The starting design is a 63-residue minibinder that lays its first helix across the strands and neighbouring loops of Spore-associated protein A from Kitasatospora. All structures and binding effects described here are computed estimates that await experimental confirmation.

Target sequence: MVRSVDARHTPYVVAENTDTDRAVPSPTSYLQKGTTMRARKAISSLVITGLTTLGMAVAAPAAHAGGYGCVGSETSASPLTVPDRYGNVAGYIHEYFDGTDNCAVFVKSQYYGTPTYMELTLYNASGPGKPDNGTYSYYAGPVKVNGVGSCVQELIVEDYPGSSYDVNYWTPQHSCG

Starting binder sequence: QNSSSSGLSSEEKKEIKFAINKIIAAHKIAARRAKKEGSEEGKRIAEILEELIKILEEIVKAL

Backbone model:
Amino acid sequence: MVRSVDARHTPYVVAENTDTDRAVPSPTSYLQKGTTMRARKAISSLVITGLTTLGMAVAAPAAHAGGYGCVGSETSASPLTVPDRYGNVAGYIHEYFDGTDNCAVFVKSQYYGTPTYMELTLYNASGPGKPDNGTYSYYAGPVKVNGVGSCVQELIVEDYPGSSYDVNYWTPQHSCG
Amino acid sequence: QNSSSSGLSSEEKKEIKFAINKIIAAHKIAARRAKKEGSEEGKRIAEILEELIKILEEIVKAL
């Protein structure tokens, strides 16, 4: 097994709520994973400043919070530990709420940097949001559902190399409200 | 409350929907696995599971 790129993962952190991401299309934010681009648009900085006024804040309130394309404040349930079927930690859900949507990503610990097939789906009381399913090296997500007035749960599925169903886990209902 | 036409409260409906959506998810996973095997039997099993999923989705919509 090859974890040739683990370090890079730093990844999601770009979520520095601070810092700046987005608008300033940190160009680099896209390479963080390299393999699954879609979720890597954590536009992390705020550029403009035109600032004459506070403007800044506006530019990217949430872009700075969160990570891997999620915005908002981290929920009190986050991070949630996700076990594989062998009892080891497969990875963690990081979850955020922006006032309307809960948003989650699953960052793997096992086979970090090695492609594995992953599915991540977030549910509210009405049902699932759009899932993120694919073969990824570092994480799946972001996925979102409206979280106002509902608990949410995540379903995480992952097949380790040469195997299947090594992760098949529902988080407990959480973030109700 | 007993608002539900039939006596199911709003909270009971939410819990039933969560439960049914978990069953739907399990069937979706099973269907994908059956297709991945590539056999004709696996394809047929996947088709049956997809029909069951549609029925379960209708039940969720009716709640």

Near the start of that helix, binder residues K14, E15 and F18 meet the target's loops. In the middle, N21 rests on target Y123, while K22 and A25 lie against target W170. Further along, I29 and R33 contact target Y165, and R32 forms a salt bridge with target E119.

## Round 1: K14G/K22R

With K14G/K22R, predicted binding goes down sharply. Beforehand, K14 rests on target A125 and hydrogen-bonds to the G149 backbone, and K22 lies against target W170. The variant cannot be placed reliably. Glycine removes a contacting side chain and may loosen the helix, but its effect cannot be separated from the arginine's.

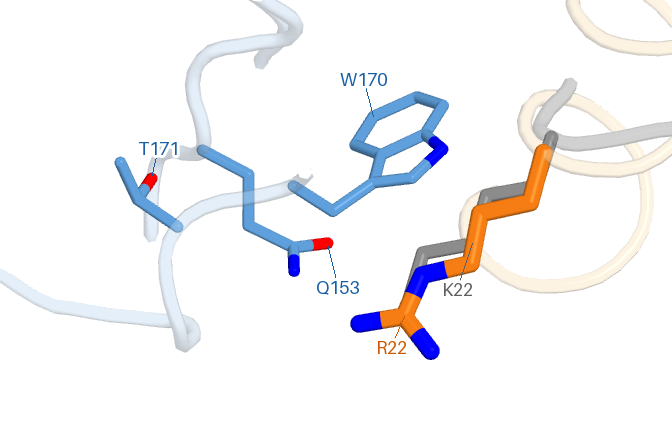
Binder substitution K22R, with the old side chain in gray, the new one in orange and target Q153, W170 and T171 in blue. In every panel, a dashed line is a polar contact in that particular model; some don't hold up in repeat predictions, and the text doesn't count them.

## Round 2: N21Y

Under N21Y, the computed affinity moves downward. Tyrosine keeps the contact with target Y123, reaches the target loop from S126 to P128 and hydrogen-bonds to the S126 backbone. Binder F18 also gains contact with target Q153. These added contacts do not explain the decline.

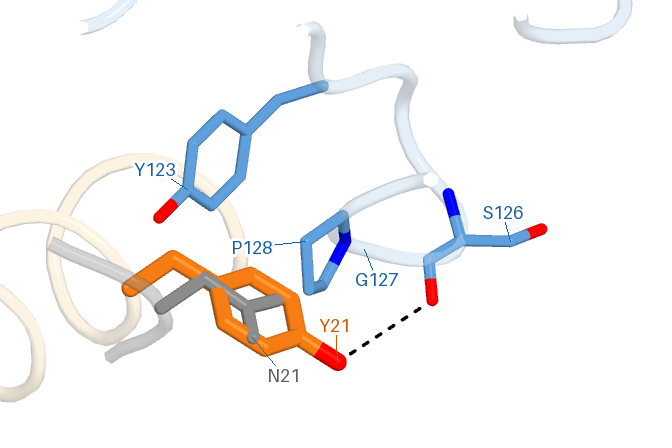
N21Y beside target Y123, S126, G127 and P128.

## Round 3: A25V/R33Q

Introduced into the binder, A25V/R33Q severely compromises predicted affinity. In the working design, A25 sits against target W170 and R33 against target Y165, whereas the variant has no well-defined position. Branched valine may crowd the tryptophan, or the shorter glutamine may cover the tyrosine less well.

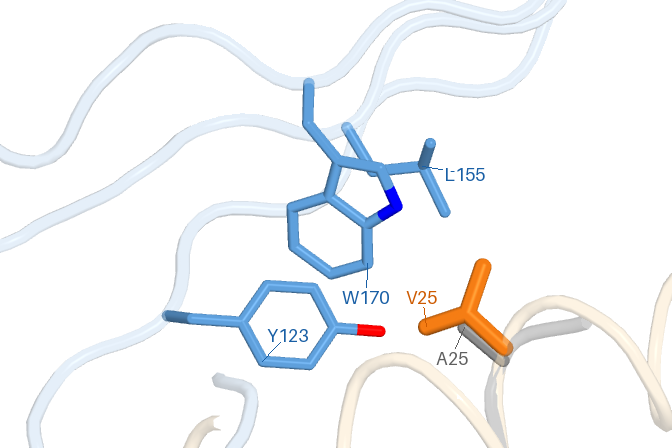
A25V laid onto the earlier design's pose, near target Y123, L155 and W170.

## Round 4: R32Y

For the R32Y variant, modelled affinity falls steeply relative to the working design. Neutral tyrosine cannot reproduce arginine's salt bridge with target E119, and no dependable complex emerges. Because the substitution is made alone, it suggests that this charge pair helps anchor the helix.

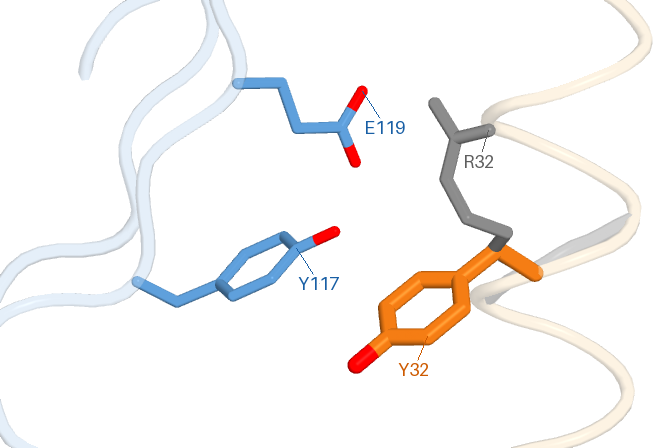
R32Y laid onto the earlier design's pose, near target Y117 and E119.

## Round 5: K17E/K22Y

K17E/K22Y is predicted to be highly detrimental to binding. K17 originally just grazes target A125, while K22 lies on target W170. The variant's contacts are uncertain, so either the charge reversal or the replacement of a flexible chain by a rigid ring could be responsible.

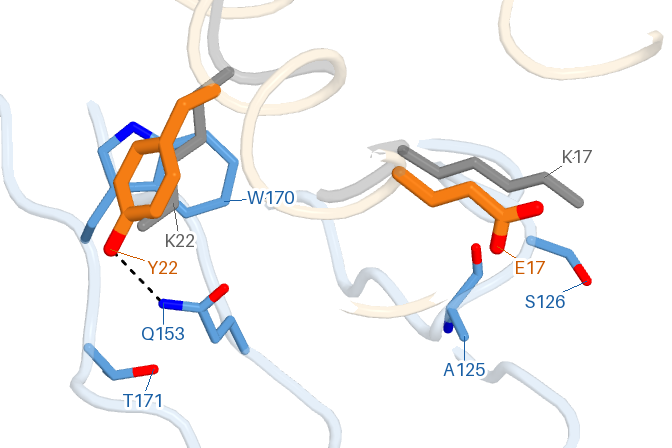
K17E and K22Y with target A125, S126, Q153, W170 and T171.

## Round 6: N21D/I29F

The N21D/I29F variant is expected to bind far less tightly than the working design. Where N21 meets target Y123 and I29 meets target V157 and Y165, the variant yields no trustworthy arrangement. Aspartate may place an unwelcome charge beside an aromatic ring, and phenylalanine may not fit the space isoleucine occupies.

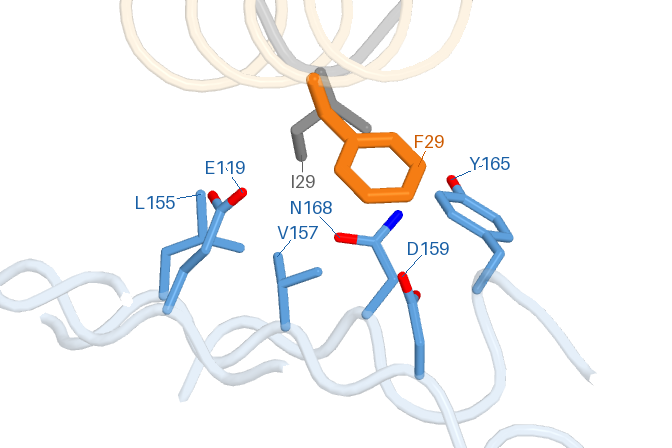
I29F among target residues including L155, V157 and Y165.

## Round 7: K14L/K22L

With K14L/K22L, computed binding drops a long way, and the binder's placement becomes uncertain. Leucine offers hydrophobic surface for target A125 and W170, but it lacks lysine's reach and charge and cannot make its hydrogen bond to target G149. Hydrophobicity alone appears insufficient at one or both positions.

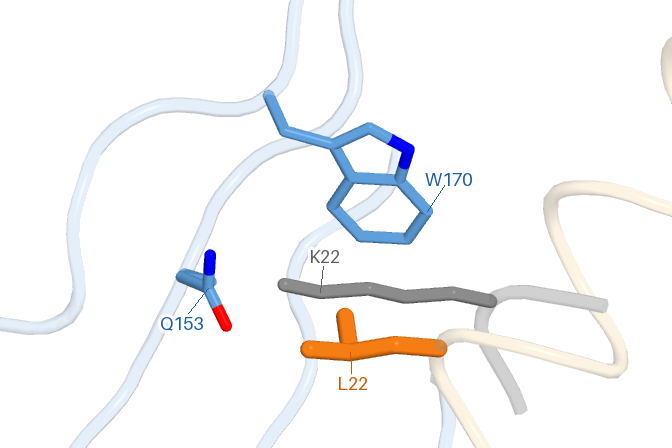
K22L beside target Q153 and W170.

## Round 8: E15D/K22W

Under E15D/K22W, predicted affinity moves sharply downward. Aspartate may be too short to keep the hydrogen bond from E15 to target Q173, and tryptophan may be too bulky to replace lysine against target W170. Without a reliable model of the complex, both remain conjectures.

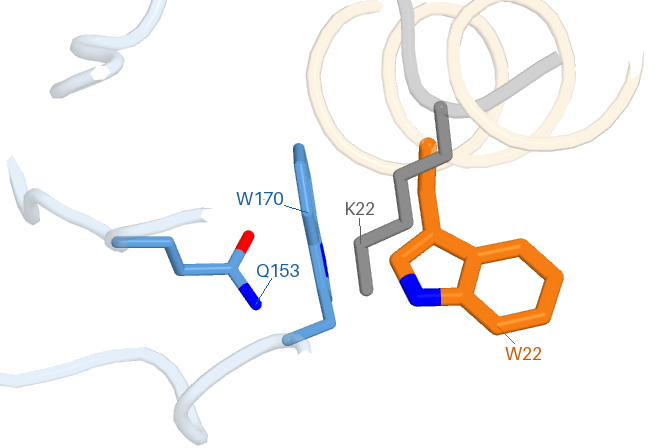
K22W beside target Q153 and W170.

## Round 9: K22E/I29Y

K22E/I29Y gives a modelled affinity that is badly compromised, with no settled binding geometry. The pair reverses the charge beside target W170 and introduces a large polar ring where isoleucine meets target V157 and Y165. Either change could disturb the seating of the helix.

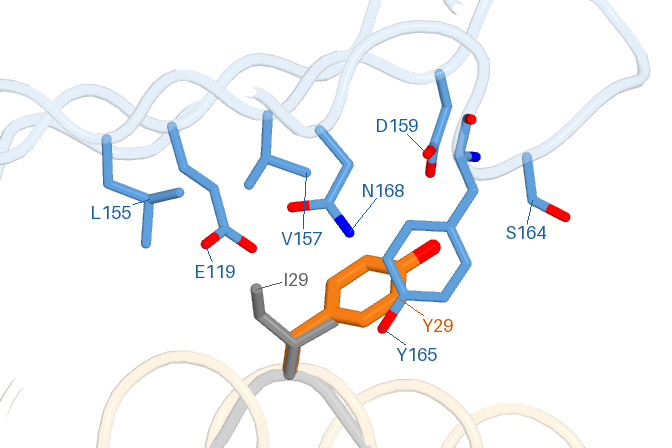
I29Y laid onto the earlier design's pose, among target residues including V157, D159 and Y165.

## Round 10: F18L/K36R

For F18L/K36R, predicted affinity falls. F18 spreads across target Y123, N124, A125 and Q173, whereas K36 only brushes target D159. The new contacts cannot be assigned. Losing the broad ring is a plausible cause, although arginine may also contribute.

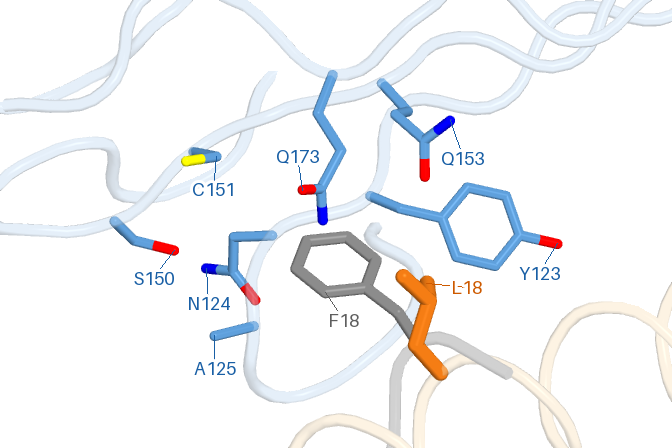
F18L among target residues including Y123, N124, A125 and Q173.

## Round 11: K36I

Applied to this binder, K36I is predicted to be beneficial. Position 36 exchanges a glancing contact with target D159 for equally light ones with target S164 and Y165. Meanwhile, binder R32 gains packing and a hydrogen bond with Y165, so the benefit may arise indirectly, through better seating of the arginine one helical turn away. K36I enters the working design.

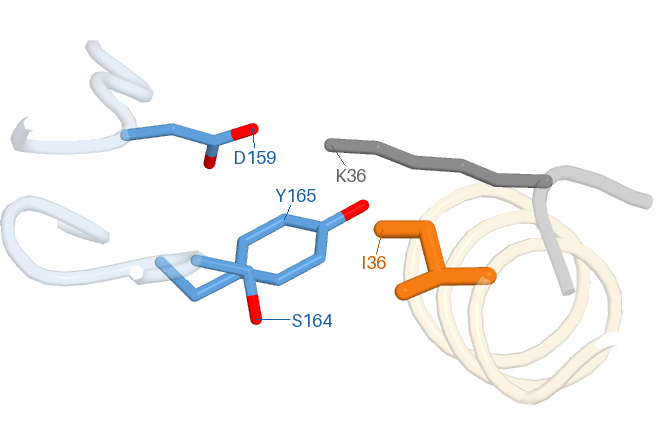
K36I beside target D159, S164 and Y165.

## Round 12: I16N/L52I

The I16N/L52I variant is computed to bind more tightly than the working design. Neither position 16 in the first helix nor position 52 in the second holds a persistent target contact, before or after. Binder F18 gains packing against target Y123, a contact also seen at the start, but how the substitutions help is unclear. Both are carried forward.

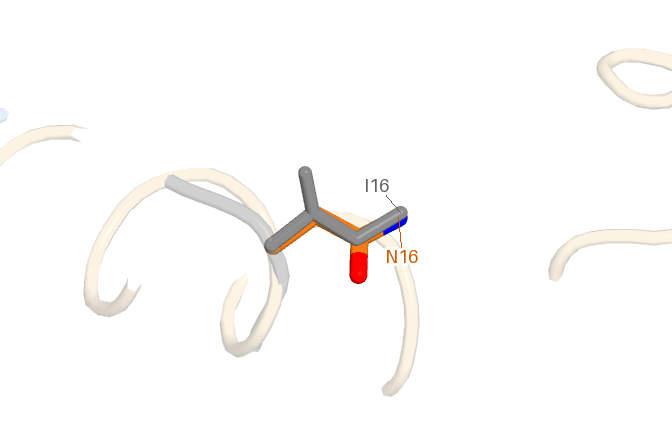
I16N, with no target residue close enough to be drawn.

## Round 13: K14V/A25V

With K14V/A25V, expected binding goes down greatly, and no clear bound arrangement remains. Valine cannot supply the hydrogen bond from K14 to target G149, and it may need more room than A25 against target W170. It is also less favorable in a helix than either original residue.

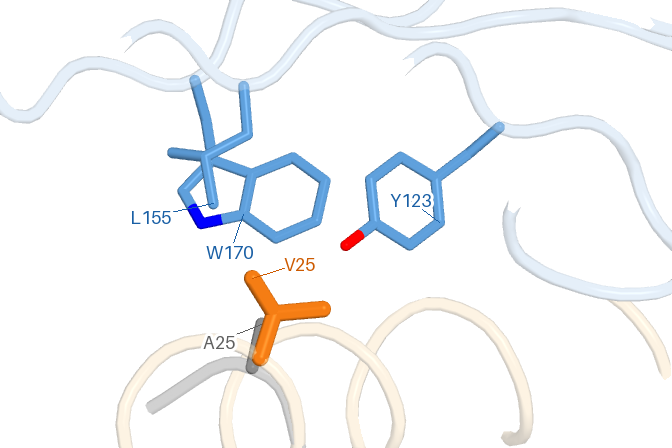
A25V near target Y123, L155 and W170.

## Round 14: L8G

Under L8G, predicted affinity hardly moves. This binder loop position makes no lasting target contact as leucine or glycine, which probably explains its tolerance. The working design keeps L8.

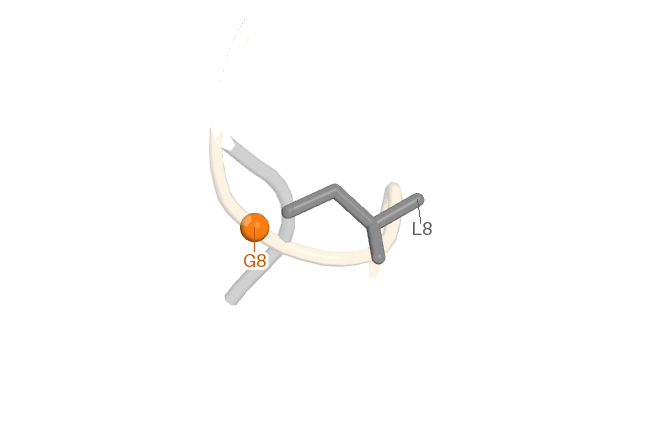
L8G, with no target residue near enough to be shown.

## Round 15: K17Y/I29M

Introduced together, K17Y/I29M greatly compromise the computed affinity. In the working design, K17 skims target A125 and I29 rests on target Y165, but the variant cannot be positioned with confidence. Flexible methionine may fit less well than compact isoleucine, or tyrosine may crowd the target loop.

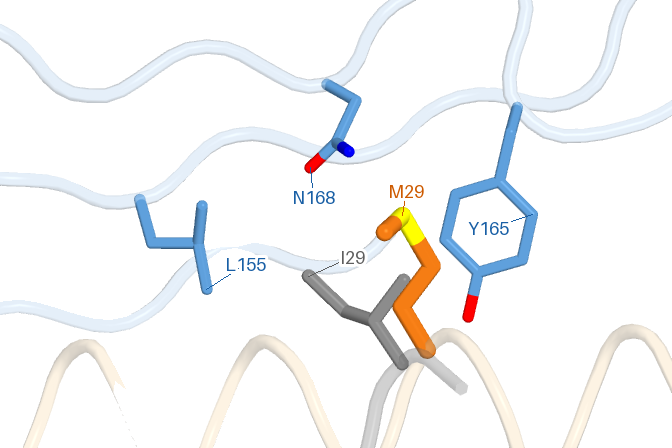
I29M beside target L155, Y165 and N168.

## Round 16: F18V/I36N

For F18V/I36N, modelled affinity falls far below that of the working design. F18 contacts target Y123, N124, A125, C151 and Q173, of which valine retains only A125. Asparagine also gives up the light contact of I36 with target S164 and Y165. The shrunken footprint suggests that position 18 needs a broad side chain, although both changes may contribute.

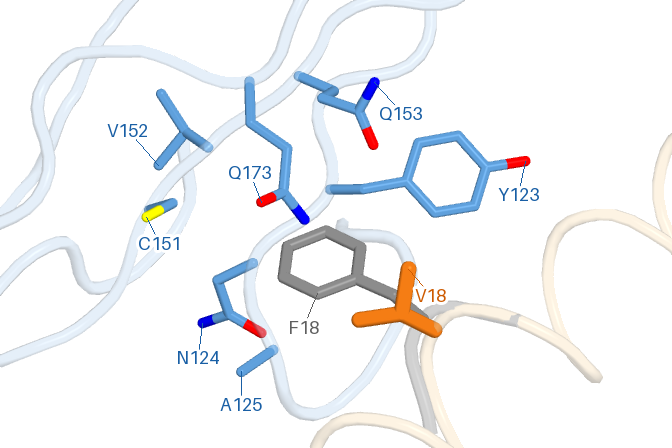
F18V among target residues including Y123, A125, C151 and Q173.

## Round 17: E15Q/V60A

E15Q/V60A is predicted to benefit binding. E15 by now only grazes target Q173, whereas glutamine, whose amide can both donate and accept, forms a hydrogen bond with it. Position 60, in the second helix, has no sustained target contact in either form. Binder K17 settles onto target A125, while K22 loses a hydrogen bond to target Q153. The glutamine bond may account for the gain, but its effect is not isolated. Both substitutions are kept.

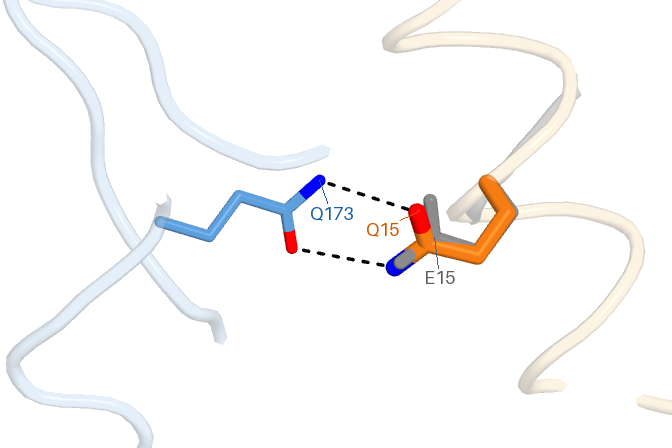
E15Q beside target Q173.

The best design overall is E15Q/I16N/K36I/L52I/V60A. It is predicted to bind far better than the starting design, with a confidently modelled interface.

Final binder sequence: QNSSSSGLSSEEKKQNKFAINKIIAAHKIAARRAKIEGSEEGKRIAEILEEIIKILEEIAKAL

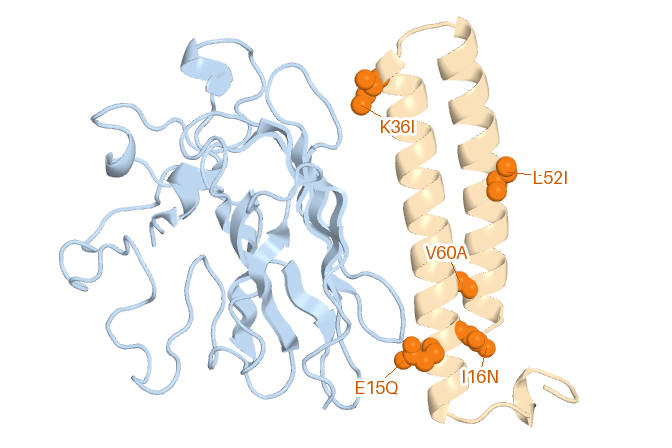
The whole final complex, with the target in pale blue, the binder in pale orange and the side chains that differ from the start as orange spheres.

The predictions favor keeping the contact face of the first helix and refining its margins. Arginine at binder position 32 has the most direct support: in the final model it forms salt bridges with target E119 and D159, lies against target Y117 and Y165, and hydrogen-bonds to Y165. The favored face also has a broad aromatic ring at 18, asparagine rather than tyrosine at 21, and lysine at 14 to reach the backbone of target G149. A flexible K22 and a small A25 meet target W170, while I29 and R33 meet target Y165. At the margins, the models favor isoleucine at 36 and, more tentatively, glutamine at 15.

The changes to avoid are losing the charge at 32, shrinking 18, replacing the lysines at 14, 17 or 22, and enlarging or reshaping 25 or 29. Except at 32, those cautions rest on paired substitutions, so the share of each position remains uncertain.